Designing a minibinder against a Marinobacter antitoxin domain

The target was an antitoxin Xre/MbcA/ParS-like toxin-binding domain-containing protein from an unclassified Marinobacter, possibly represented here by just one domain.

Target sequence: MTTATQKNNEIDDRQVLGKAFCNAAETLGISRADAAGIIGRERTGVARDGIDPKSKAGELALMLIRVYRGLYAVVGGDQENMRHWVATDNQYFGQSPRQMIESCQGLVRVLMYLDAIRGKV

The site lay in the target's C-terminal half. It comprised helices and loops between Tyr72 and Tyr92, together with helical residues from Tyr113 to Arg118 and the tail ending at Val121. The binder was a 92-residue helical miniprotein.

Starting binder: MTLEEIAKALIEELAKRKNPKNPEEFRKALSEAFGEVFKKLKTKEERHAFYYILPKVLFNFVDDVAGDDEERKKELRKVMFEFFMEVNKKNQ

Predicted starting complex, target first:
Amino acid sequence: MTTATQKNNEIDDRQVLGKAFCNAAETLGISRADAAGIIGRERTGVARDGIDPKSKAGELALMLIRVYRGLYAVVGGDQENMRHWVATDNQYFGQSPRQMIESCQGLVRVLMYLDAIRGKV
Amino acid sequence: MTLEEIAKALIEELAKRKNPKNPEEFRKALSEAFGEVFKKLKTKEERHAFYYILPKVLFNFVDDVAGDDEERKKELRKVMFEFFMEVNKKNQ
């Protein structure tokens, strides 16, 4: 049975994930409304309730956060350069990463691309 | 050319230029290596593969040049990124 302390930690985890997701989206130049839409939520619901890490939306949110972290590692933390990359057509994708992440398949492709940069050839 | 052959060609061109003394020489090394490999690519499929492996190879090259110098590594990553964005945009 979940204890009161574990329930409070689970509530904190939802709010922590929601905040991390929104911060990642903002850094990537994605509006809060668009970011919520990418994970199948409404902006006000994300702000109010956070994001349950065990939900479908939580899985997508974690993927976007991983995209942010992967890009951060490659770019060296410069927000303007990160936003520039997200918004600019990428010759490999044939479109911008911003357009790619509008679908689940595209989000996974962007994530895999960034993960591969950090792996060995 | 296959993906593996393209990656190898790029790595070999960069290896010829692994001792740049400053960010400008580093940028020139990237530009020259890119140009030497790009001109060998004949098909859209080859260019697609090249753009796939390009950031991975360049990211590793920064580490090779900078070694354990974290300040240098940060500086060269910015140069590498600016170069990547420039060539990515020109070949749309």
């Amino acid at each position: 049975m979940t204890t009161a302390t574990q329930k409070n930690n689970e509530i904190d985890d939802r709010q922590v994930l929601g905040k991390a997701f929104c911060n990642a989206a903002e850094t990537l130049g994605i509006s809060r409304a668009d970011a919520a839409g990418i994970i199948g939520r409404e902006r006000t619901g994300v702000a109010r309730d956070g994001i349950d890490p065990k939900s479908k939306a939580g899985e997508l949110a974690l993927m976007l956060i991983r995209v942010y972290r992967g890009l951060y590692a490659v770019v060296g933390g410069d927000q303007e350069n990160m936003r520039h990359w997200v918004a600019t057509d990428n010759q490999y994708f044939g479109q911008s990463p911003r357009q790619m992440i509008e679908s689940c398949q595209g989000l996974v492709r962007v994530l895999m691309y960034l993960d591969a940069i950090r792996g060995k050839v | 050319m296959t993906l593996e052959e393209i990656a190898k060609a790029l790595i070999e061109e960069l290896a010829k230029r692994k001792n740049p003394k400053n960010p400008e020489e580093f940028r020139k090394a990237l530009s020259e290596a890119f140009g030497e490999v790009f001109k060998k690519l004949k098909t859209k499929e080859e260019r697609h593969a090249f753009y796939y492996i390009l950031p991975k190879v360049l990211f590793n090259f920064v580490d090779d040049v900078a070694g354990d110098d974290e300040e240098r590594k940060k500086e060269l990553r910015k140069v590498m990124f600016e170069f990547f964005m420039e060539v990515n945009k020109k070949n749309q």

All structures and binding effects described here were computed, not measured in a laboratory. Each trial altered the best design so far and was compared with it.

Trial 1 made p.Tyr51Lys/p.Pro55Ala/p.Gln92Asn, changing binder helix 3 and the terminal loop. The starting design had no reliable placement on the target, so the old residues had no assignable contacts. The variant was predicted to be less able to bind and was dropped. It too lacked a dependable pose, leaving the loss unexplained.

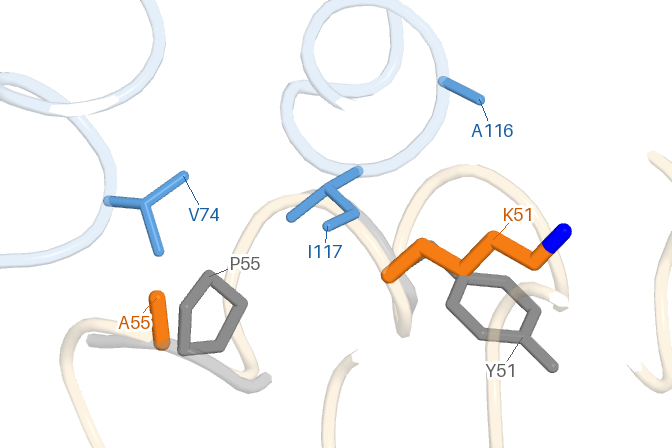
Binder p.Tyr51Lys/p.Pro55Ala near target Val74, Ala116 and Ile117, with the old binder overlaid on the new pose; old side chains are gray, new ones orange and target residues blue. Throughout, dashed lines are the polar contacts of just the one model drawn; some don't hold up in repeat predictions, and the text doesn't count them.

Trial 2 made p.Asn19Asp in a binder loop, where the asparagine had no known partner. The computed binding call was essentially no change. The added negative charge left the pose uncertain, and the starting design stayed.

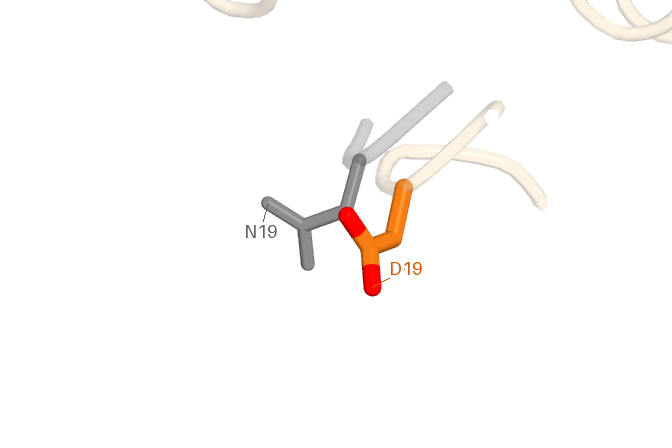
Binder p.Asn19Asp, with no target residue near enough to draw.

Trial 3 made p.Asn91Thr at the end of binder helix 4, again with no established contacts. The predicted outcome was about the same affinity. Exchanging one small polar side chain for another did not settle the pose, and the substitution was not kept.

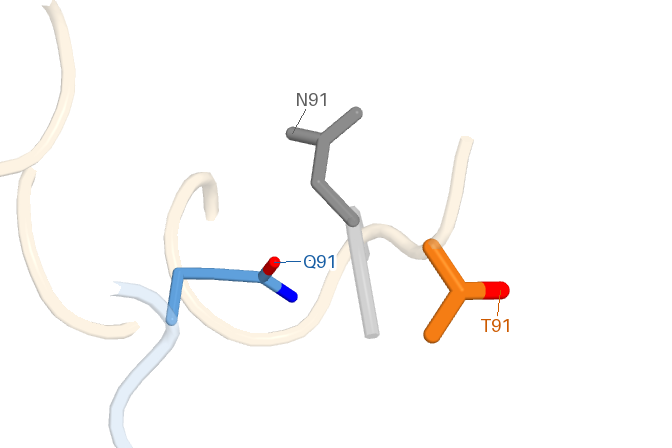
Binder p.Asn91Thr beside target Gln91.

Trial 4 made p.Met80Gly in binder helix 4, where the methionine's contacts were likewise unknown. The complex was predicted to be tighter, and this became the best design so far. The binder now had a credible pose, yet Gly80 made no lasting contact with the target. Removing bulk may have let the helices settle differently, but the contacts did not explain the gain.

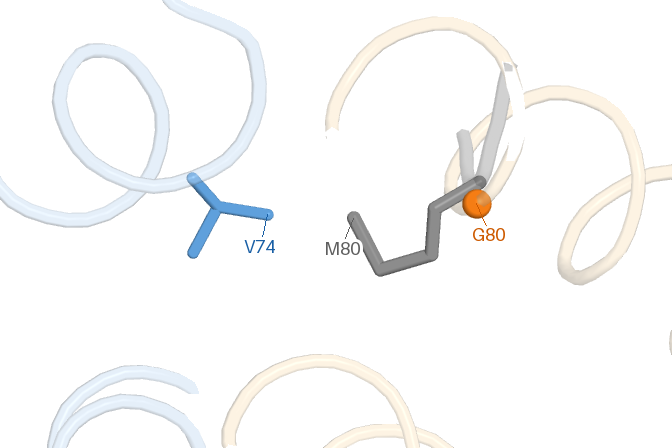
Binder p.Met80Gly near target Val74.

Trial 5 made p.Tyr52Glu in binder helix 3, whose tyrosine lay against target Tyr92, Tyr113 and Ala116. The variant was predicted to be far less able to bind and was discarded. No reliable pose remained. A carboxylate was probably a poor replacement for a ring on this aromatic, largely nonpolar patch.

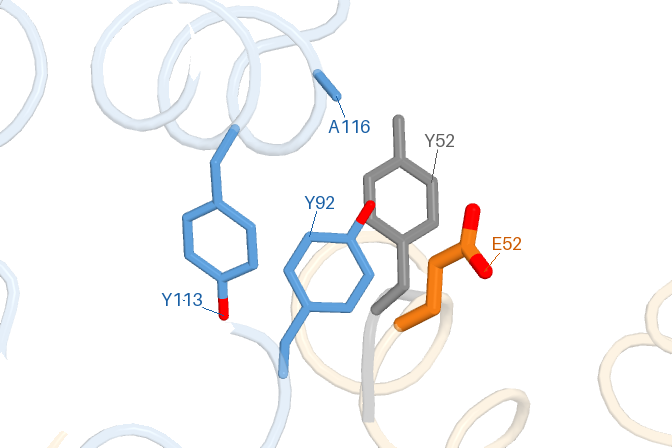
Binder p.Tyr52Glu with target Tyr92, Tyr113 and Ala116.

Trial 6 made p.Lys56Phe/p.Val57Ser/p.Arg77Ile. In binder helix 3, Lys56 rested against target Ile117, Gly119, Lys120 and Val121, while Val57 grazed target Val121. Binder Arg77, in helix 4, brushed target Ala73 and Val74. The computed binding call was a large loss, and the set was rejected. The pose became uncertain. Losing the flexible lysine along the target's tail may have mattered, but the effects could not be separated.

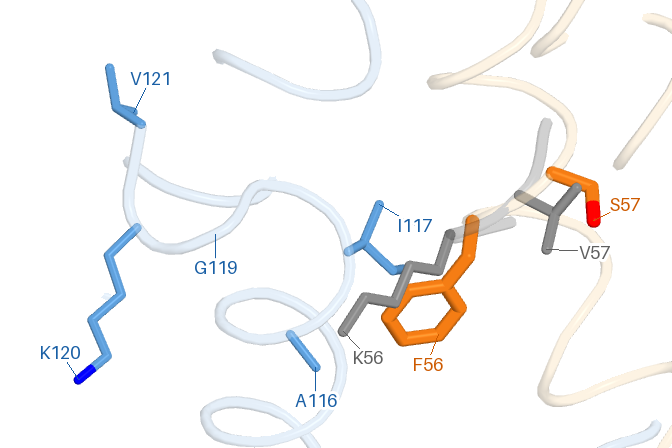
The p.Lys56Phe/p.Val57Ser portion of the variant, with target Ala116, Ile117, Gly119, Lys120 and Val121.

Trial 7 made p.Ile11Val/p.Lys56Val/p.Asp64Ser. Binder Ile11, in helix 1, touched target Val121, binder Lys56 lay along the same tail, and binder Asp64, in helix 3, formed a salt bridge with target Lys120. The predicted outcome was a loss of affinity, so none was retained. The variant had no dependable placement. Shorter side chains and a missing charge plausibly loosened the hold on the tail, though none was tested alone.

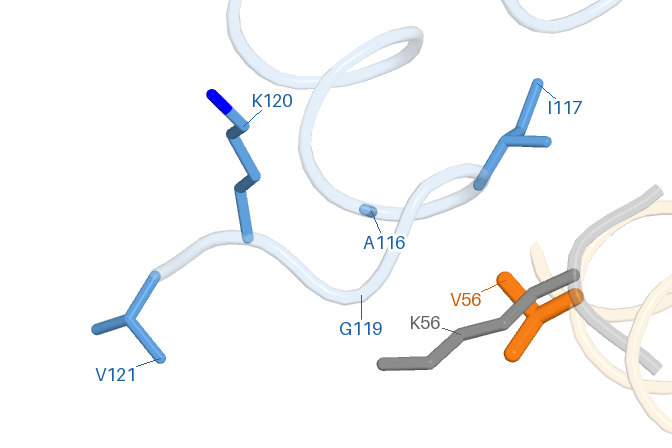
The p.Lys56Val portion of the variant, with target Ile117, Gly119, Lys120 and Val121.

Trial 8 made p.His48Gln in binder helix 3. The histidine leaned on target Tyr92 and hydrogen-bonded to its backbone. The complex was predicted to be looser, and histidine stayed. The variant could not be placed reliably. Glutamine can also form hydrogen bonds, so the shape of the imidazole ring may have been what mattered.

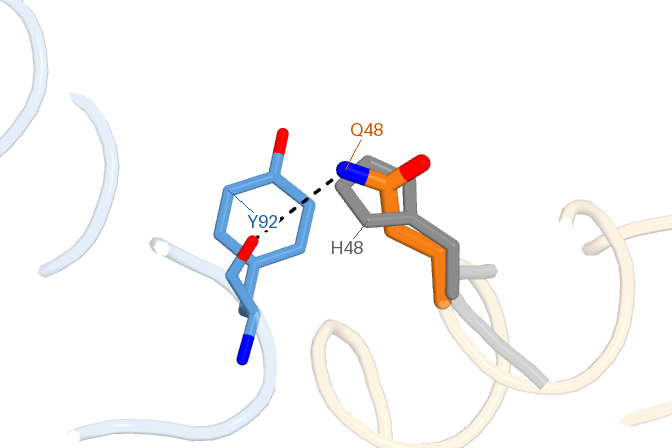
Binder p.His48Gln beside target Tyr92.

Trial 9 made p.Arg77Phe, replacing the binder arginine that lightly touched target Ala73 and Val74. The variant was expected to be much less able to bind and was dropped. Its pose was uncertain. Such light contacts hardly explained the loss, although this result and the earlier isoleucine variant were both consistent with the position disfavoring a hydrophobic side chain.

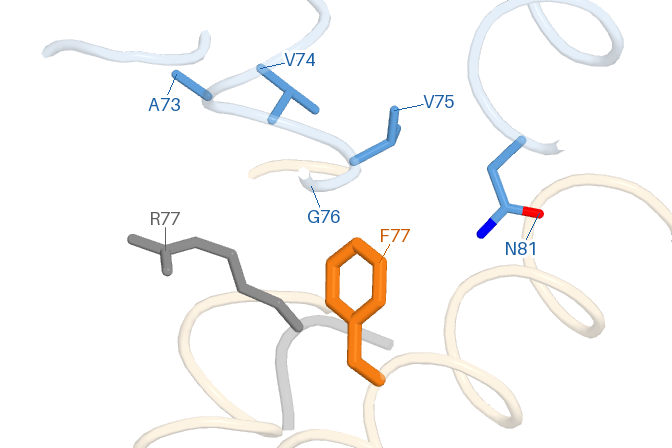
Binder p.Arg77Phe near target Ala73, Val74, Val75, Gly76 and Asn81.

Trial 10 made p.Tyr51Trp in binder helix 3, where the tyrosine sat against target Gln91 and Tyr92. The computed binding call was a large gain, and the variant became the best design so far. Tryptophan kept the same partners, and its broader ring probably covered them more fully. The backbone of binder Asn91 gained a hydrogen bond to target Gln91, while binder Phe84 and Asn88 lost their packing against target Trp85 and Asn90, respectively.

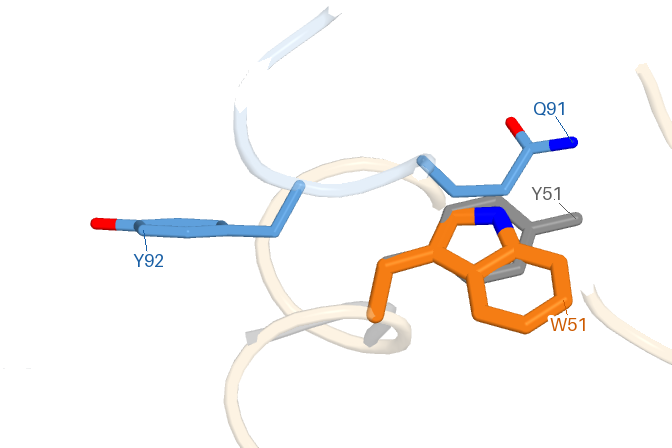
Binder p.Tyr51Trp with target Gln91 and Tyr92.

Trial 11 made p.Asn60Gln in binder helix 3. The asparagine hydrogen-bonded to the backbone of target Gly119 and lay against target Lys120 and Val121. The predicted outcome was little change in affinity, and asparagine was retained. The longer glutamine only skimmed target Lys120. Binder Ile11 lost touch with target Val121, and binder Lys56 left target Gly119 and Lys120 but gained a hydrogen bond to the backbone of target Ala116, which perhaps compensated.

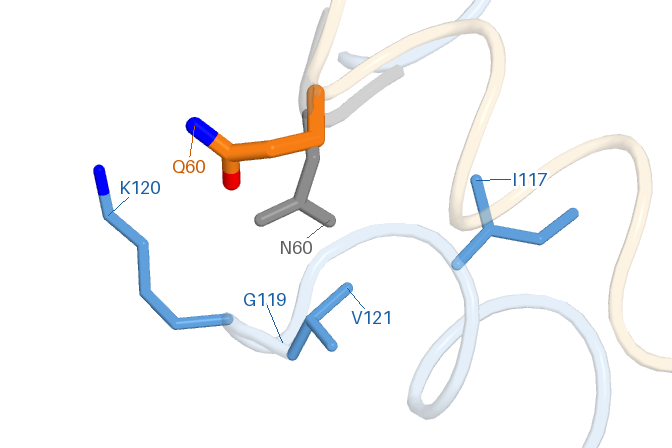
Binder p.Asn60Gln with target Ile117, Gly119, Lys120 and Val121.

Trial 12 made p.Trp51Tyr/p.Phe84Leu/p.Met85Ala. Binder Trp51 covered target Gln91 and Tyr92. In binder helix 4, Phe84 grazed target Trp85, Asn90 and Tyr113, while Met85 rested on target His84, Trp85 and Thr88. The modelled complex was far looser, and the set was rejected. No trustworthy pose survived. Every substitution reduced bulk, and undoing the tryptophan was a likely contributor.

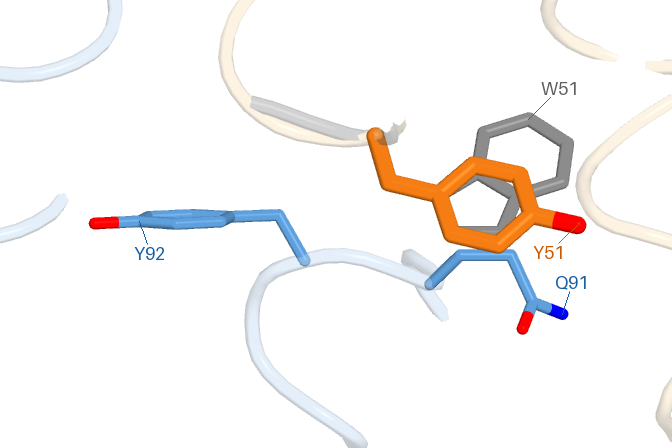
The p.Trp51Tyr portion of the variant, with target Gln91 and Tyr92.

Trial 13 made p.Phe84Tyr, adding a hydroxyl to the binder ring that brushed target Trp85, Asn90 and Tyr113. The variant was predicted to be less able to bind and was not kept. The tyrosine hydrogen-bonded to target Asn90 and Tyr113, and binder Tyr52 regained contact with target Tyr113, but binder Phe59 came away from target Ile117. The new bonds may not have repaid the cost of shedding water and losing that hydrophobic contact.

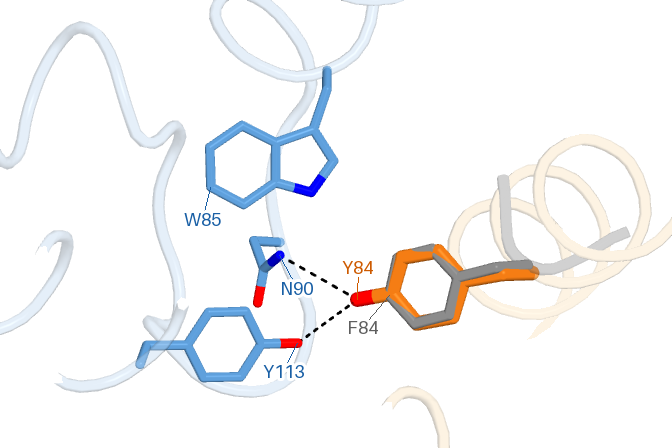
Binder p.Phe84Tyr with target Trp85, Asn90 and Tyr113.

Trial 14 made p.Trp51His, replacing the binder indole that lay on target Gln91 and Tyr92. The computed binding call was a large loss, so tryptophan stayed. Histidine reached the same partners, presumably with too little surface. Binder Phe84 gained packing on target Trp85, but binder Phe59 lost target Ile117, and the hydrogen bonds from binder Asn88 to target Asp89 and from binder Asn91 to target Gln91 disappeared.

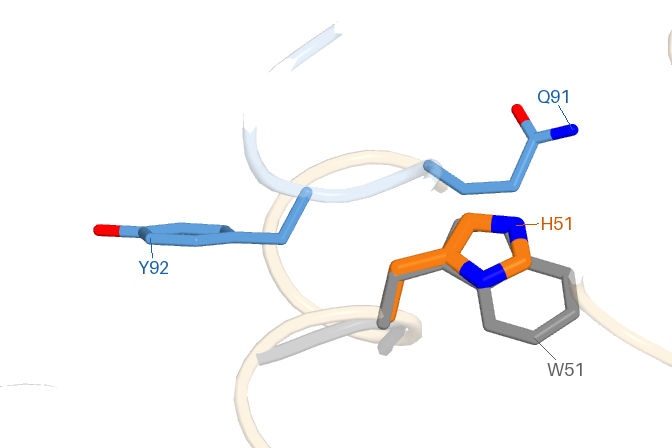
Binder p.Trp51His with target Gln91 and Tyr92.

Trial 15 made p.Tyr52His/p.Phe81Ile/p.Phe84Ala. Binder Tyr52 touched target Tyr92, binder Phe81 in helix 4 nestled against target Val75, Asn81 and Trp85, and binder Phe84 grazed target Trp85, Asn90 and Tyr113. The predicted outcome was a large loss of affinity, and the variant was discarded. It had no reliable pose. Shrinking these aromatic side chains together probably stripped away too much nonpolar surface, though no single one could be blamed.

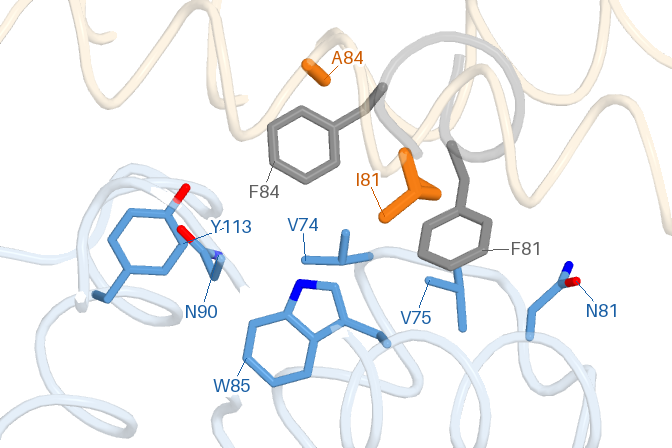
The p.Phe81Ile/p.Phe84Ala portion of the variant, with target Val75, Asn81, Trp85, Asn90 and Tyr113.

Trial 16 made p.Phe59Tyr/p.Val79Thr/p.Met85Phe. Binder Phe59, in helix 3, lay against target Val74, Ile117 and Arg118. In binder helix 4, Val79 had no persistent target contact, and Met85 rested on target His84, Trp85 and Thr88. The complex was predicted to be tighter, and this became the best design so far. Binder Tyr59 kept the same partners, Thr79 stayed clear of the target, and Phe85 touched target His84 and Thr88 but not Trp85. Binder Lys56 traded packing on target Gly119 and Lys120 for a hydrogen bond to the backbone of target Ala116, while binder Val57 and Lys74 settled against target Val121 and Gly76, respectively. The new rings may have improved the fit, but credit belonged only to the set.

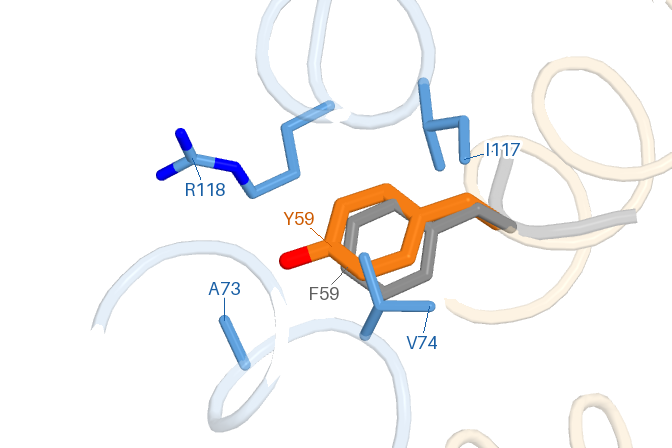
The p.Phe59Tyr portion of the variant, with target Ala73, Val74, Ile117 and Arg118.

Trial 17 made p.Tyr59Lys, replacing the binder ring that sat against target Val74, Ile117 and Arg118. The variant was expected to be far less able to bind and was dropped. Its placement became uncertain. This patch had accommodated both phenylalanine and tyrosine, whereas lysine probably covered it poorly and brought positive charge near target Arg118.

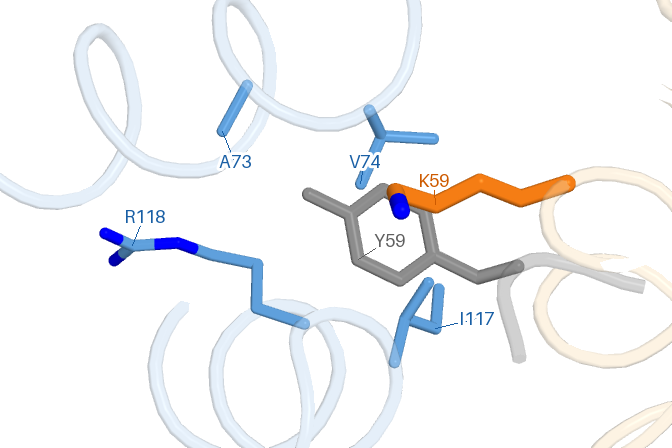
Binder p.Tyr59Lys with target Ala73, Val74, Ile117 and Arg118.

Trial 18 made p.Tyr52Ser/p.Pro55Ala/p.Asn88Gly. Binder Tyr52 and Pro55 touched target Tyr92 and Ile117, respectively, while binder Asn88 in helix 4 hydrogen-bonded to target Asp89 and Gln91. The computed binding call was a large loss, and the set was rejected. No dependable pose emerged. Packing and polar groups were removed together, so either or both could have been responsible.

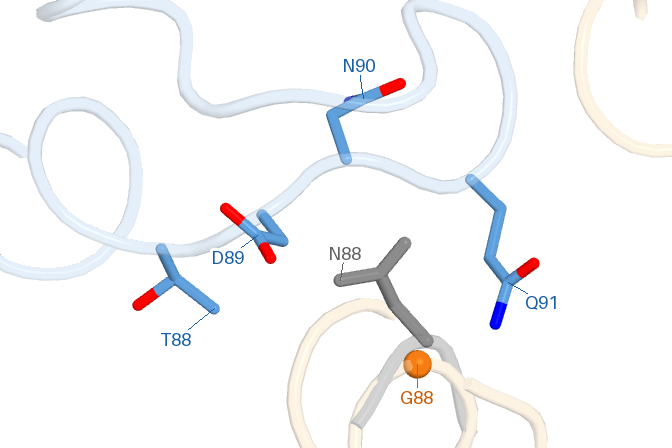
The p.Asn88Gly portion of the variant, overlaid on the earlier design's pose, with target Thr88, Asp89, Asn90 and Gln91.

Trial 19 made p.Trp51Tyr alone, at the binder position covering target Gln91 and Tyr92. The predicted outcome was a large loss of affinity, and tryptophan was retained. Tyrosine still touched target Gln91 but no longer Tyr92, supporting the inference that the larger ring was needed to cover both well.

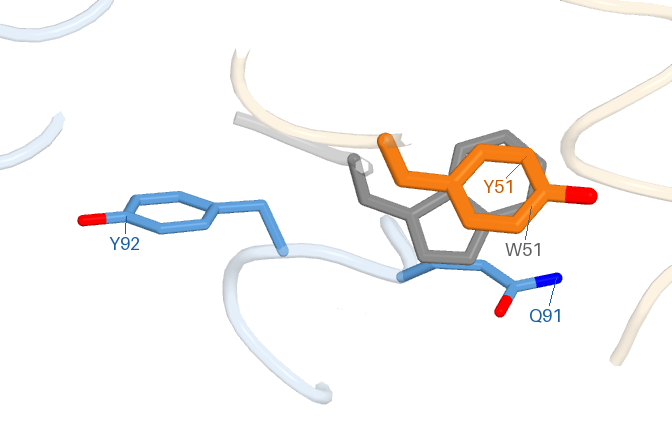
Binder p.Trp51Tyr with target Gln91 and Tyr92.

The best design overall came from trial 16 and carried p.Tyr51Trp/p.Phe59Tyr/p.Val79Thr/p.Met80Gly/p.Met85Phe. It was predicted to bind far better than the starting design, with a confidently modelled interface.

Final binder: MTLEEIAKALIEELAKRKNPKNPEEFRKALSEAFGEVFKKLKTKEERHAFWYILPKVLYNFVDDVAGDDEERKKELRKTGFEFFFEVNKKNQ

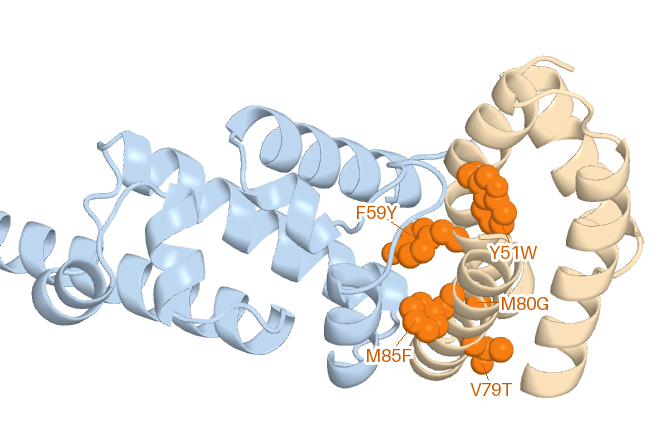
The whole final complex, with the target pale blue, the binder pale orange and side chains that differ from the start as orange spheres.

Taken together, the predictions favored aromatic coverage by binder helix 3. The clearest preference was for tryptophan at binder position 51, over target Gln91 and Tyr92, supported by binder His48 and Tyr52. Binder position 59 suited an aromatic ring against target Val74, Ile117 and Arg118. Along the target's C-terminal stretch, the favored design used binder Lys56 and Asn60 for backbone hydrogen bonds and binder Ile11, Pro55 and Val57 for nonpolar packing, although only position 60 was tested alone, and it tolerated glutamine.

In helix 4, the favored design placed binder Phe81 against target Val75, Asn81 and Trp85, and binder Phe85 against target His84 and Thr88. Binder Asn88 hydrogen-bonded to the target loop at Asp89 and Gln91, and binder Lys78 formed a salt bridge with target Asp78. Glycine was preferred to methionine at binder position 80 despite making no steady contact. The predictions argued against smaller rings at binder position 51, glutamine at 48, glutamate at 52, lysine at 59, phenylalanine at 77 and tyrosine at 84, where extra hydrogen bonds did not make a better design.